Researcher: The target is the Streptomyces ECF RNA polymerase sigma factor SigJ: MSKVEEFEELRPLLFSIAYRILGSVGEAEDAVQETWLRFDTSATRPVSAKGFLSATVTRIAIDVLRSARVRREKYVGPCCPSRS
The starting antibody Fv, numbered sequentially along each chain, is: VH: EVQLQESGPSLVKPSQTLSLTCSVTGDSVTDEAWSWIRKFPGNKLEYMGYIDPLGNTFYHPSLKSRISITRDTSKNQHYLQLSSVTTEDTATYYCANILGDYWGEGTLVTVSA VL: DIVLTQSPATLSVTPGDSVSLSCRASQSVYNELHWYQQKSHESPRLLIKYASTLESGIPSRFSGSGSGTDFTLSINSVETEDFGMYFCQQAYGDLSTFGGGTKLEIK

Folding the sequences together gives this model.
């Protein structure tokens, strides 16, 4: 099975993980795409594609979330009520 | 902000099940992936496994027959169970998030007859 | 398993010295290599993520470099609070692994 075929079988799972963390379709799709890039450029096939891809998308999504929280904390206080 | 704390027995007999709890404050256990890592005597670190935001688990292959990582989202806790322990399982056990920027204080578990 | 080999095992220095710690991987881990400090009776503390990105709150005297199989943690002008264990971790493989550590101790 090619890398592309393996990735496409797992794409729905990876999106679900990323979306659970990020809450945004666009950000989740970006995380999944970045996960593909890391998988495609790998010289070595992992023992478990599911394990590798799940860990990778999770790390990427959490990094994005952490960066957005830092950025949001700098700009949110005076301008953005929580529910408006 | 995010704080992790391990709890559980410090002494376990061979053949028993080691059970540890990681309590998380300042974040939801469902929003991150949570790991268990142990440090053996002699400063060797072993990544035991993790639970992802959907509740799926990944385990170290050498532990797969004996390990279970679970969570209770209502208590903001995740758990480690390691069955059939031997003296080789004596270690300091840590919970951490998958990025490794938050770690619990660690708990020493001794397996001794 | 991806094996990470850290050298030297022990490094004895005087405060103010600059030092470099090596981590070598048995196969390419690209930039998925992280550095931790662990002092006695403390938990590991993330210093450097993705080979060269300094973690928030870590002093700028710490830096990381390298990619693929050869990685270096540098400490410019070691301070007394820097003594302890240093570990590298790869998060590239489907199983994350740690190096055996380098002990940084006072001469």
């Amino acid at each position: 099975m090619s890398k592309v075929e393996e990735f496409e079988e797992l794409r729905p799972l990876l999106f679900s993980i990323a979306y659970r963390i990020l809450g945004s379709v666009g950000e989740a799709e970006d995380a999944v795409q970045e996960t593909w890039l890391r998988f495609d450029t790998s010289a070595t096939r992992p023992v478990s594609a599911k394990g590798f891809l799940s860990a990778t998308v999770t790390r990427i999504a959490i990094d994005v979330l952490r960066s957005a929280r830092v950025r949001r904390e700098k700009y949110v206080g005076p301008c953005c009520p929580s529910r408006s | 902000e995010v704080q992790l704390q391990e709890s559980g027995p410090s002494l376990v007999k061979p053949s028993q099940t080691l059970s540890l709890t990681c309590s998380v404050t300042g974040d939801s256990v469902t929003d991150e992936a949570w790991s268990w890592i142990r440090k053996f005597p002699g400063n060797k670190l072993e990544y035991m496994g993790y639970i992802d935001p959907l509740g799926n688990t990944f385990y170290h292959p050498s532990l797969k027959s004996r390990i279970s990582i679970t969570r209770d989202t209502s208590k903001n806790q995740h758990y480690l169970q390691l069955s059939s322990v031997t003296t080789e399982d004596t270690a300091t056990y840590y919970c951490a998030n998958i990025l490794g920027d938050y770690w619990g204080e660690g708990t020493l578990v001794t397996v001794s007859a | 398993d991806i094996v990470l080999t850290q050298s030297p095992a022990t490094l004895s220095v005087t405060p103010g010295d600059s030092v470099s710690l090596s981590c070598r991987a048995s196969q390419s881990v690209y930039n998925e290599l992280h550095w931790y400090q662990q002092k006695s009776h403390e938990s590991p503390r993330l210093l450097i993520k993705y080979a060269s990105t300094l973690e928030s709150g870590i002093p700028s005297r710490f830096s990381g470099s390298g990619s693929g199989t050869d990685f270096t943690l540098s400490i410019n002008s070691v301070e007394t609070e820097d003594f302890g264990m240093y570990f590298c971790q790869q998060a590239y493989g489907d199983l994350s692994t740690f190096g055996g550590g380098t002990k940084l101790e006072i001469k």

Modeller: Every structure and effect on binding here is a computed prediction, not a measurement.

Researcher: What does heavy-chain Asp52→His / light-chain Ala91→Gly / light-chain Asp94→Gln do?

Modeller: It is predicted to weaken binding greatly. At the start, Ala91 rests against target Arg59, and Asp94 hydrogen-bonds to the backbone of target Val47 and Ser48. This design has no reliable placement, so the cause is unclear.

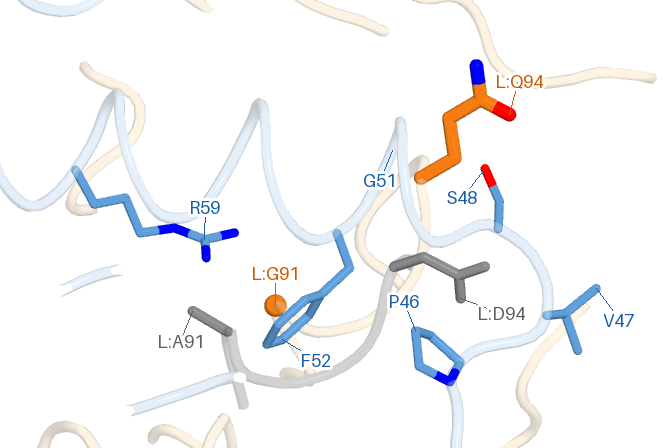
Light-chain Asp94→Gln and Ala91→Gly by target Val47, Ser48 and Arg59, with old side chains gray, new ones orange and the target blue. The close-ups each come from a single predicted structure, whose polar contacts are dashed; only those that persist from model to model count as bonds in the text.

Researcher: And heavy-chain Thr30→Ala / Phe58→Tyr / Tyr102→Gln?

Modeller: This is predicted to strengthen binding and becomes the baseline. Tyr58 keeps the ring against target Gly51, and its hydroxyl adds a hydrogen bond to target Ser54. That may outweigh Gln102 giving up most contact with target Arg66. Ala30 only grazes target Arg20.

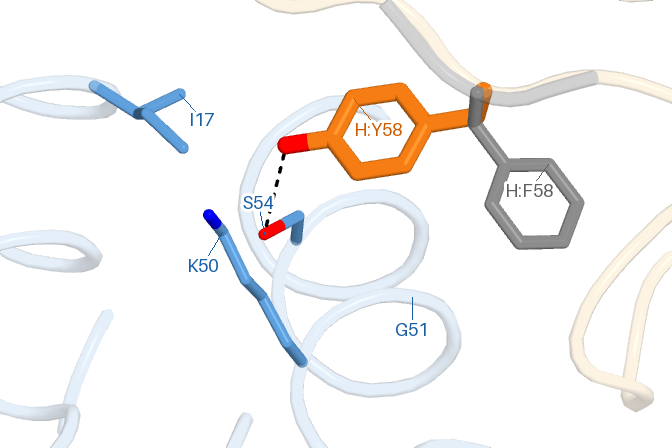
Heavy-chain Phe58→Tyr by target Gly51 and Ser54.

Researcher: What about heavy-chain Leu54→Met / heavy-chain Tyr58→Asp / light-chain Tyr30→Val?

Modeller: The replacements are predicted to be deleterious. The docking is uncertain, but they remove Leu54's fit against target Ser16, Ile17 and Arg20, along with two hydrogen-bonding tyrosines.

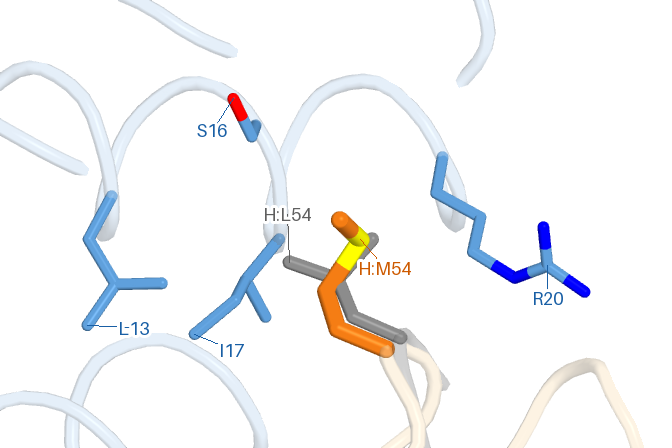
Heavy-chain Leu54→Met by target Ser16, Ile17 and Arg20.

Researcher: Next, heavy-chain Tyr58→Phe / heavy-chain Gln102→Tyr / light-chain Ala91→Gly?

Modeller: Binding is predicted to weaken. Tyr102 regains packing on target Arg66, but Phe58 cannot hydrogen-bond to target Ser54, and Gly91 lacks the methyl that meets target Arg59. Either loss could matter.

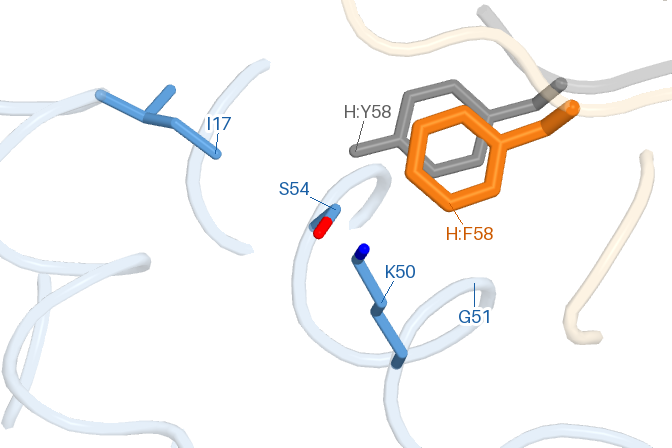
Heavy-chain Tyr58→Phe by target Gly51 and Ser54.

Researcher: How does heavy-chain Leu54→Phe / Tyr58→Arg / Gln102→Ile fare?

Modeller: It is predicted to be strongly deleterious. No dependable complex emerges. Phe54 might crowd the leucine's site, and Arg58 brings positive charge toward an arginine-rich target.

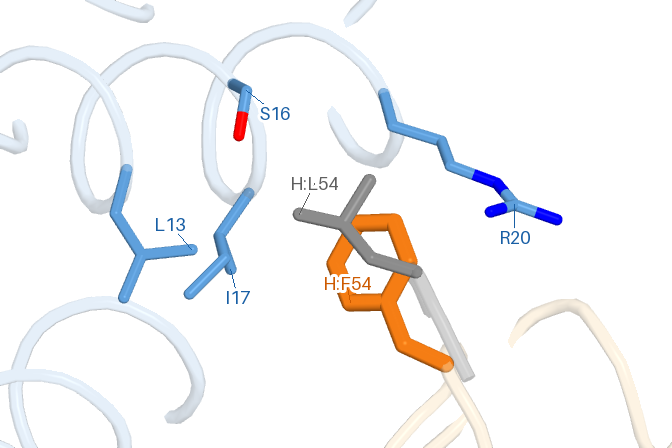
Heavy-chain Leu54→Phe by target Ser16, Ile17 and Arg20.

Researcher: And heavy-chain Ile98→Phe / heavy-chain Gln102→Tyr / light-chain Asn31→Asp?

Modeller: This design is predicted to strengthen binding greatly and is the new baseline. Where Ile98 meets only target Arg59, Phe98 spans target Ala55, Thr58, Arg59 and Ile62. Tyr102 again lies against target Arg66, while light-chain position 31 makes no lasting contact either way. A few contacts elsewhere go, including light-chain Gln27's hydrogen bond to target Thr44. The broad ring at 98 is the likeliest contributor, though it is not tested alone.

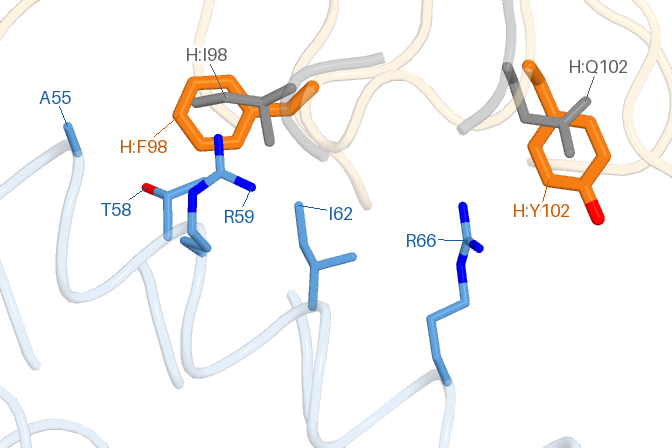
Heavy-chain Ile98→Phe and Gln102→Tyr by target Ala55, Thr58, Arg59, Ile62 and Arg66.

Researcher: What follows from heavy-chain Asn56→Leu / Phe98→Gln / Asp101→Thr?

Modeller: A large weakening of binding is predicted. The arrangement is unresolved, but both the ring at 98 and Asp101's salt bridge to target Arg66 are removed. Asn56 has little contact to lose.

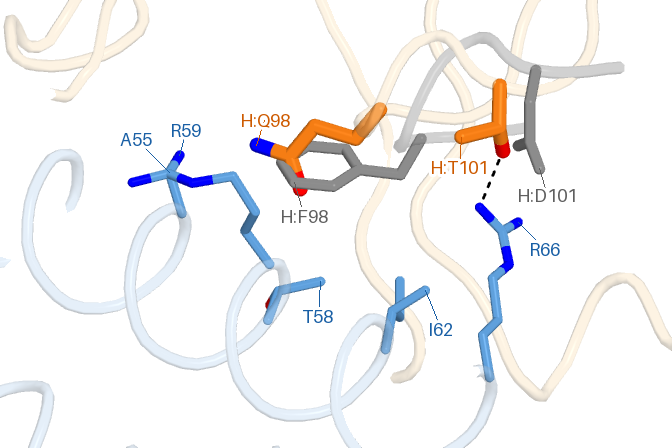
Heavy-chain Phe98→Gln and Asp101→Thr by target Thr58, Arg59, Ile62 and Arg66.

Researcher: And heavy-chain Phe98→Gln / heavy-chain Leu99→Met / light-chain Tyr30→Trp?

Modeller: These are predicted to be highly deleterious. Gln98 offers a backbone hydrogen bond to target Arg59 in place of broad packing, probably a poor exchange. Met99 keeps leucine's contacts with target Arg59 and Ile62. Trp30 leans on target Arg38 and loses tyrosine's bond to the target Ala43 backbone.

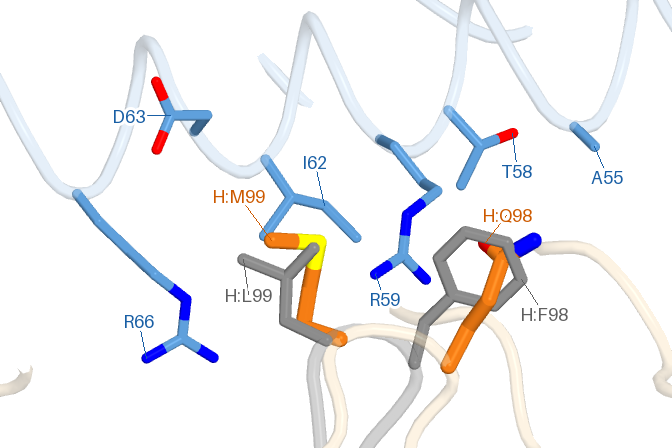
Heavy-chain Leu99→Met and Phe98→Gln by target Thr58, Arg59 and Ile62.

Researcher: What about heavy-chain Asp31→Glu / Glu32→Asn / Pro53→Thr?

Modeller: It is predicted to weaken binding. Glu31 keeps the charge yet loses the salt bridge to target Arg20, suggesting that length matters. Neutral Asn32 loses both the bridge to target Arg66 and packing on target Ile62. Thr53's new hydrogen bonds with target Ile17 and Arg20 apparently cannot compensate.

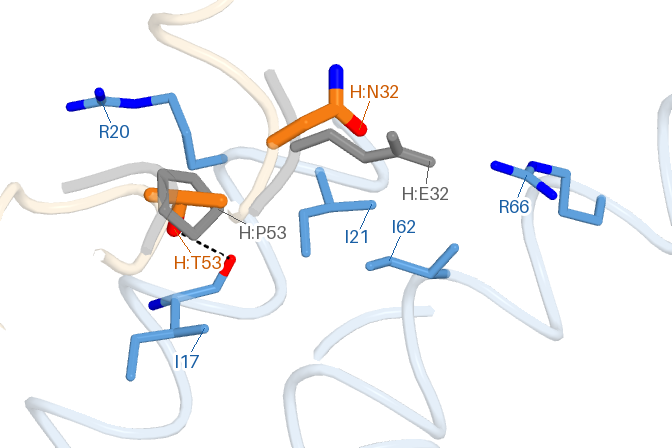
Heavy-chain Pro53→Thr and Glu32→Asn by target Ile17, Arg20, Ile62 and Arg66.

Researcher: Next, heavy-chain Leu99→Val / light-chain Glu32→Lys / light-chain Tyr92→Glu?

Modeller: Binding is predicted to weaken sharply. With no trustworthy structure, I can only infer that Lys32 repels target Arg38, the glutamate's former partner. Val99 has less reach, and Glu92 lacks the ring that meets target Phe52.

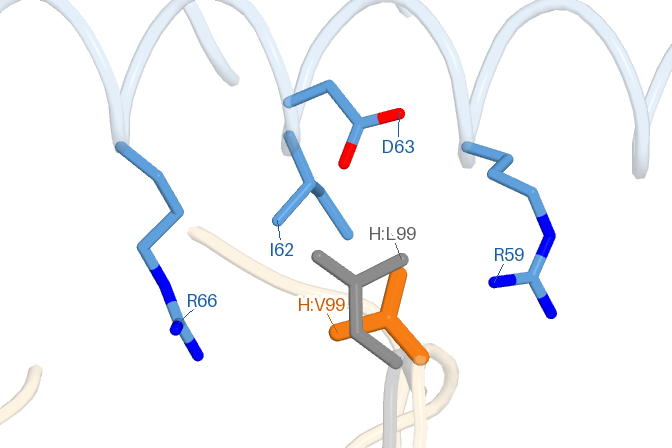
Heavy-chain Leu99→Val, overlaid on the baseline's pose, by target Arg59 and Ile62.

Researcher: How about heavy-chain Asp31→Glu / heavy-chain Tyr50→Leu / light-chain Tyr30→Met?

Modeller: This design is predicted to be very deleterious. Its position on the target is uncertain. Tyr50 and Tyr30 hydrogen-bond to the backbone of target Ala55 and Ala43, respectively, and neither new side chain has a hydroxyl to do so.

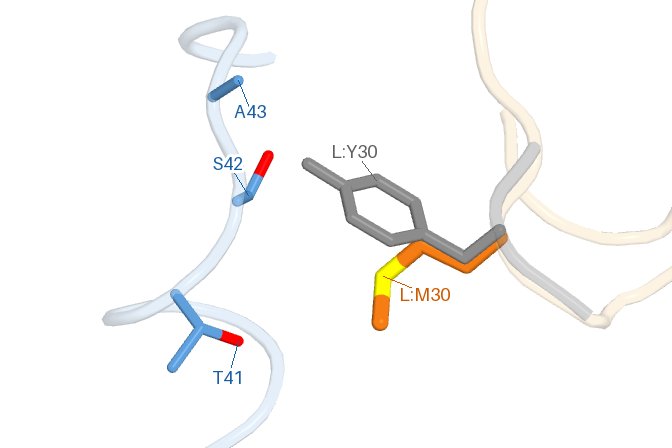
Light-chain Tyr30→Met, overlaid on the baseline's pose, by target Thr41, Ser42 and Ala43.

Researcher: And heavy-chain Tyr58→Leu / heavy-chain Asp101→Asn / light-chain Asp94→Glu?

Modeller: It is predicted to weaken binding substantially. Leu58 touches target Gly51 but loses target Ser54. Asn101, similar in shape to aspartate but uncharged, lets go of target Arg66, and heavy-chain Tyr50 loses its bond to target Ala55. Glu94 still meets target Gly51, so the polar losses seem the likelier cause.

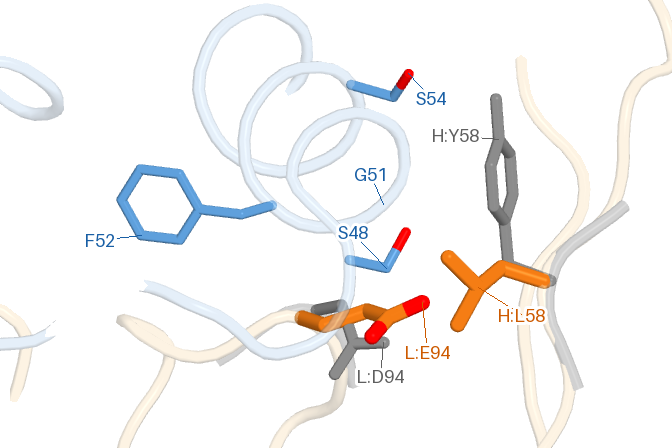
Light-chain Asp94→Glu and heavy-chain Tyr58→Leu by target Gly51 and Ser54.

Researcher: What does heavy-chain Ala33→Leu / Asp52→Thr / Tyr102→Leu do?

Modeller: The effect is predicted to be strongly deleterious. Ala33 just brushes target Thr58 and Ile62, so leucine may not fit, and Tyr102's ring leaves target Arg66. Without a credible complex, the explanation stays open.

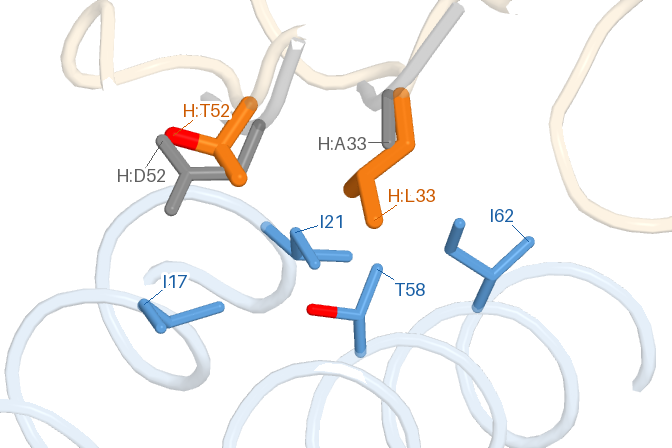
Heavy-chain Ala33→Leu and Asp52→Thr, overlaid on the baseline's pose, by target Ile17, Thr58 and Ile62.

Researcher: And heavy-chain Glu32→Val / heavy-chain Leu54→Lys / light-chain Asp94→Tyr?

Modeller: These are predicted to weaken binding severely. The docking is unreliable, but Val32 cannot form a salt bridge with target Arg66, and Lys54 would put positive charge beside target Ile17 and Arg20.

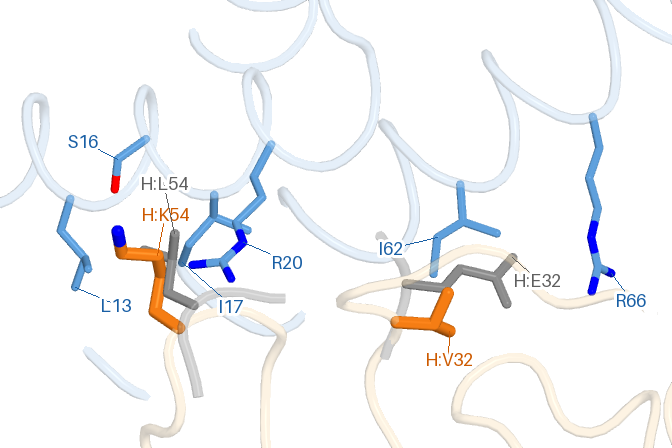
Heavy-chain Leu54→Lys and Glu32→Val by target Ile17, Arg20, Ile62 and Arg66.

Researcher: What about heavy-chain Tyr58→Asn / light-chain Tyr50→Met / light-chain Tyr92→Ile?

Modeller: Binding is predicted to weaken greatly. The three tyrosines' hydrogen bonds, to target Ser54, Asp63 and Ser42 respectively, all disappear. Ile92 still packs against target Phe52, and light-chain Asp94 gains a bond to the target Ser48 backbone, but these seem insufficient.

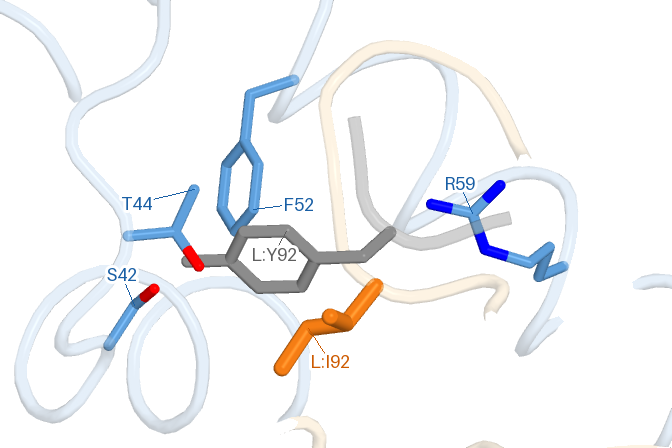
Light-chain Tyr92→Ile by target Ser42 and Phe52.

Researcher: And heavy-chain Pro53→Ile / heavy-chain Tyr58→Phe / light-chain Asp94→Gln?

Modeller: This is predicted to be highly deleterious. Ile53 keeps target Arg20 and Ile21 but loses target Ile17, Phe58 drops the target Ser54 bond, and Gln94 stays against target Gly51. Heavy-chain Tyr50's bond to target Ala55 and Phe98's contact with target Ile62 also vanish, suggesting a wider shift.

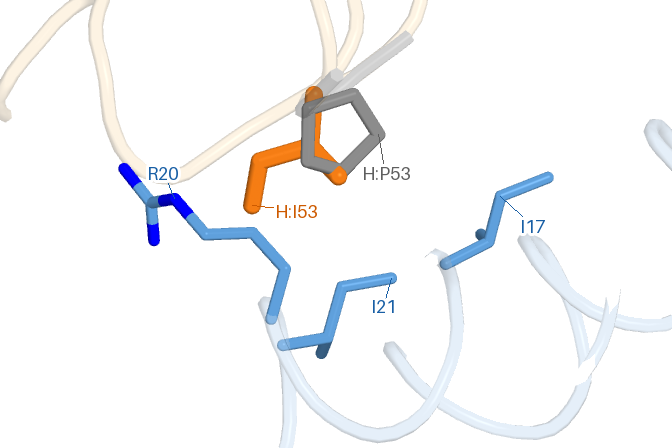
Heavy-chain Pro53→Ile by target Ile17, Arg20 and Ile21.

Researcher: Which design is best overall?

Modeller: The one carrying heavy-chain Thr30→Ala / Phe58→Tyr / Ile98→Phe and light-chain Asn31→Asp, with heavy-chain Tyr102 restored. It is predicted to bind much more strongly than the start: VH: EVQLQESGPSLVKPSQTLSLTCSVTGDSVADEAWSWIRKFPGNKLEYMGYIDPLGNTYYHPSLKSRISITRDTSKNQHYLQLSSVTTEDTATYYCANFLGDYWGEGTLVTVSA VL: DIVLTQSPATLSVTPGDSVSLSCRASQSVYDELHWYQQKSHESPRLLIKYASTLESGIPSRFSGSGSGTDFTLSINSVETEDFGMYFCQQAYGDLSTFGGGTKLEIK

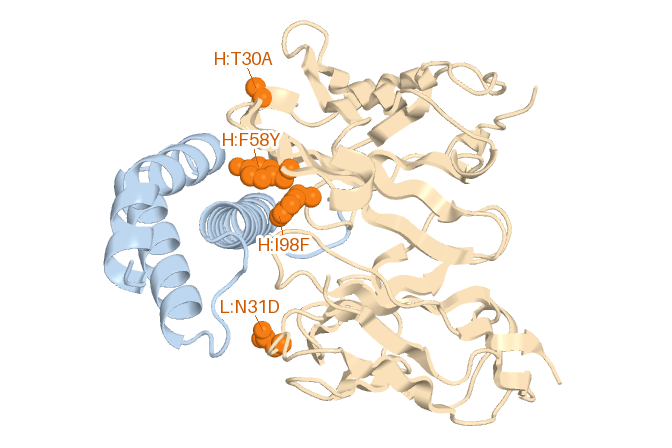
The final complex, with the target pale blue, the binder pale orange and side chains that differ from the start as orange spheres.

Researcher: What does this target want from a binder?

Modeller: Replacements come in groups, so individual roles are inferred. The predictions favor an aromatic ring at heavy-chain 98 across target Ala55, Thr58, Arg59 and Ile62, with Leu99 beside it, and nonpolar heavy-chain Pro53 and Leu54 around target Ile17.

They favor acids facing the target's arginines: heavy-chain Asp31 for Arg20, heavy-chain Glu32 and Asp101 for Arg66, and light-chain Glu32 for Arg38. Tyrosines suit heavy-chain 50 and 58 and light-chain 30, 50 and 92, where they hydrogen-bond to the target's backbone or polar side chains.

They disfavor neutralizing those acids, adding positive charge, stripping those tyrosines' hydroxyls, or trading the ring at heavy-chain 98 for a polar side chain.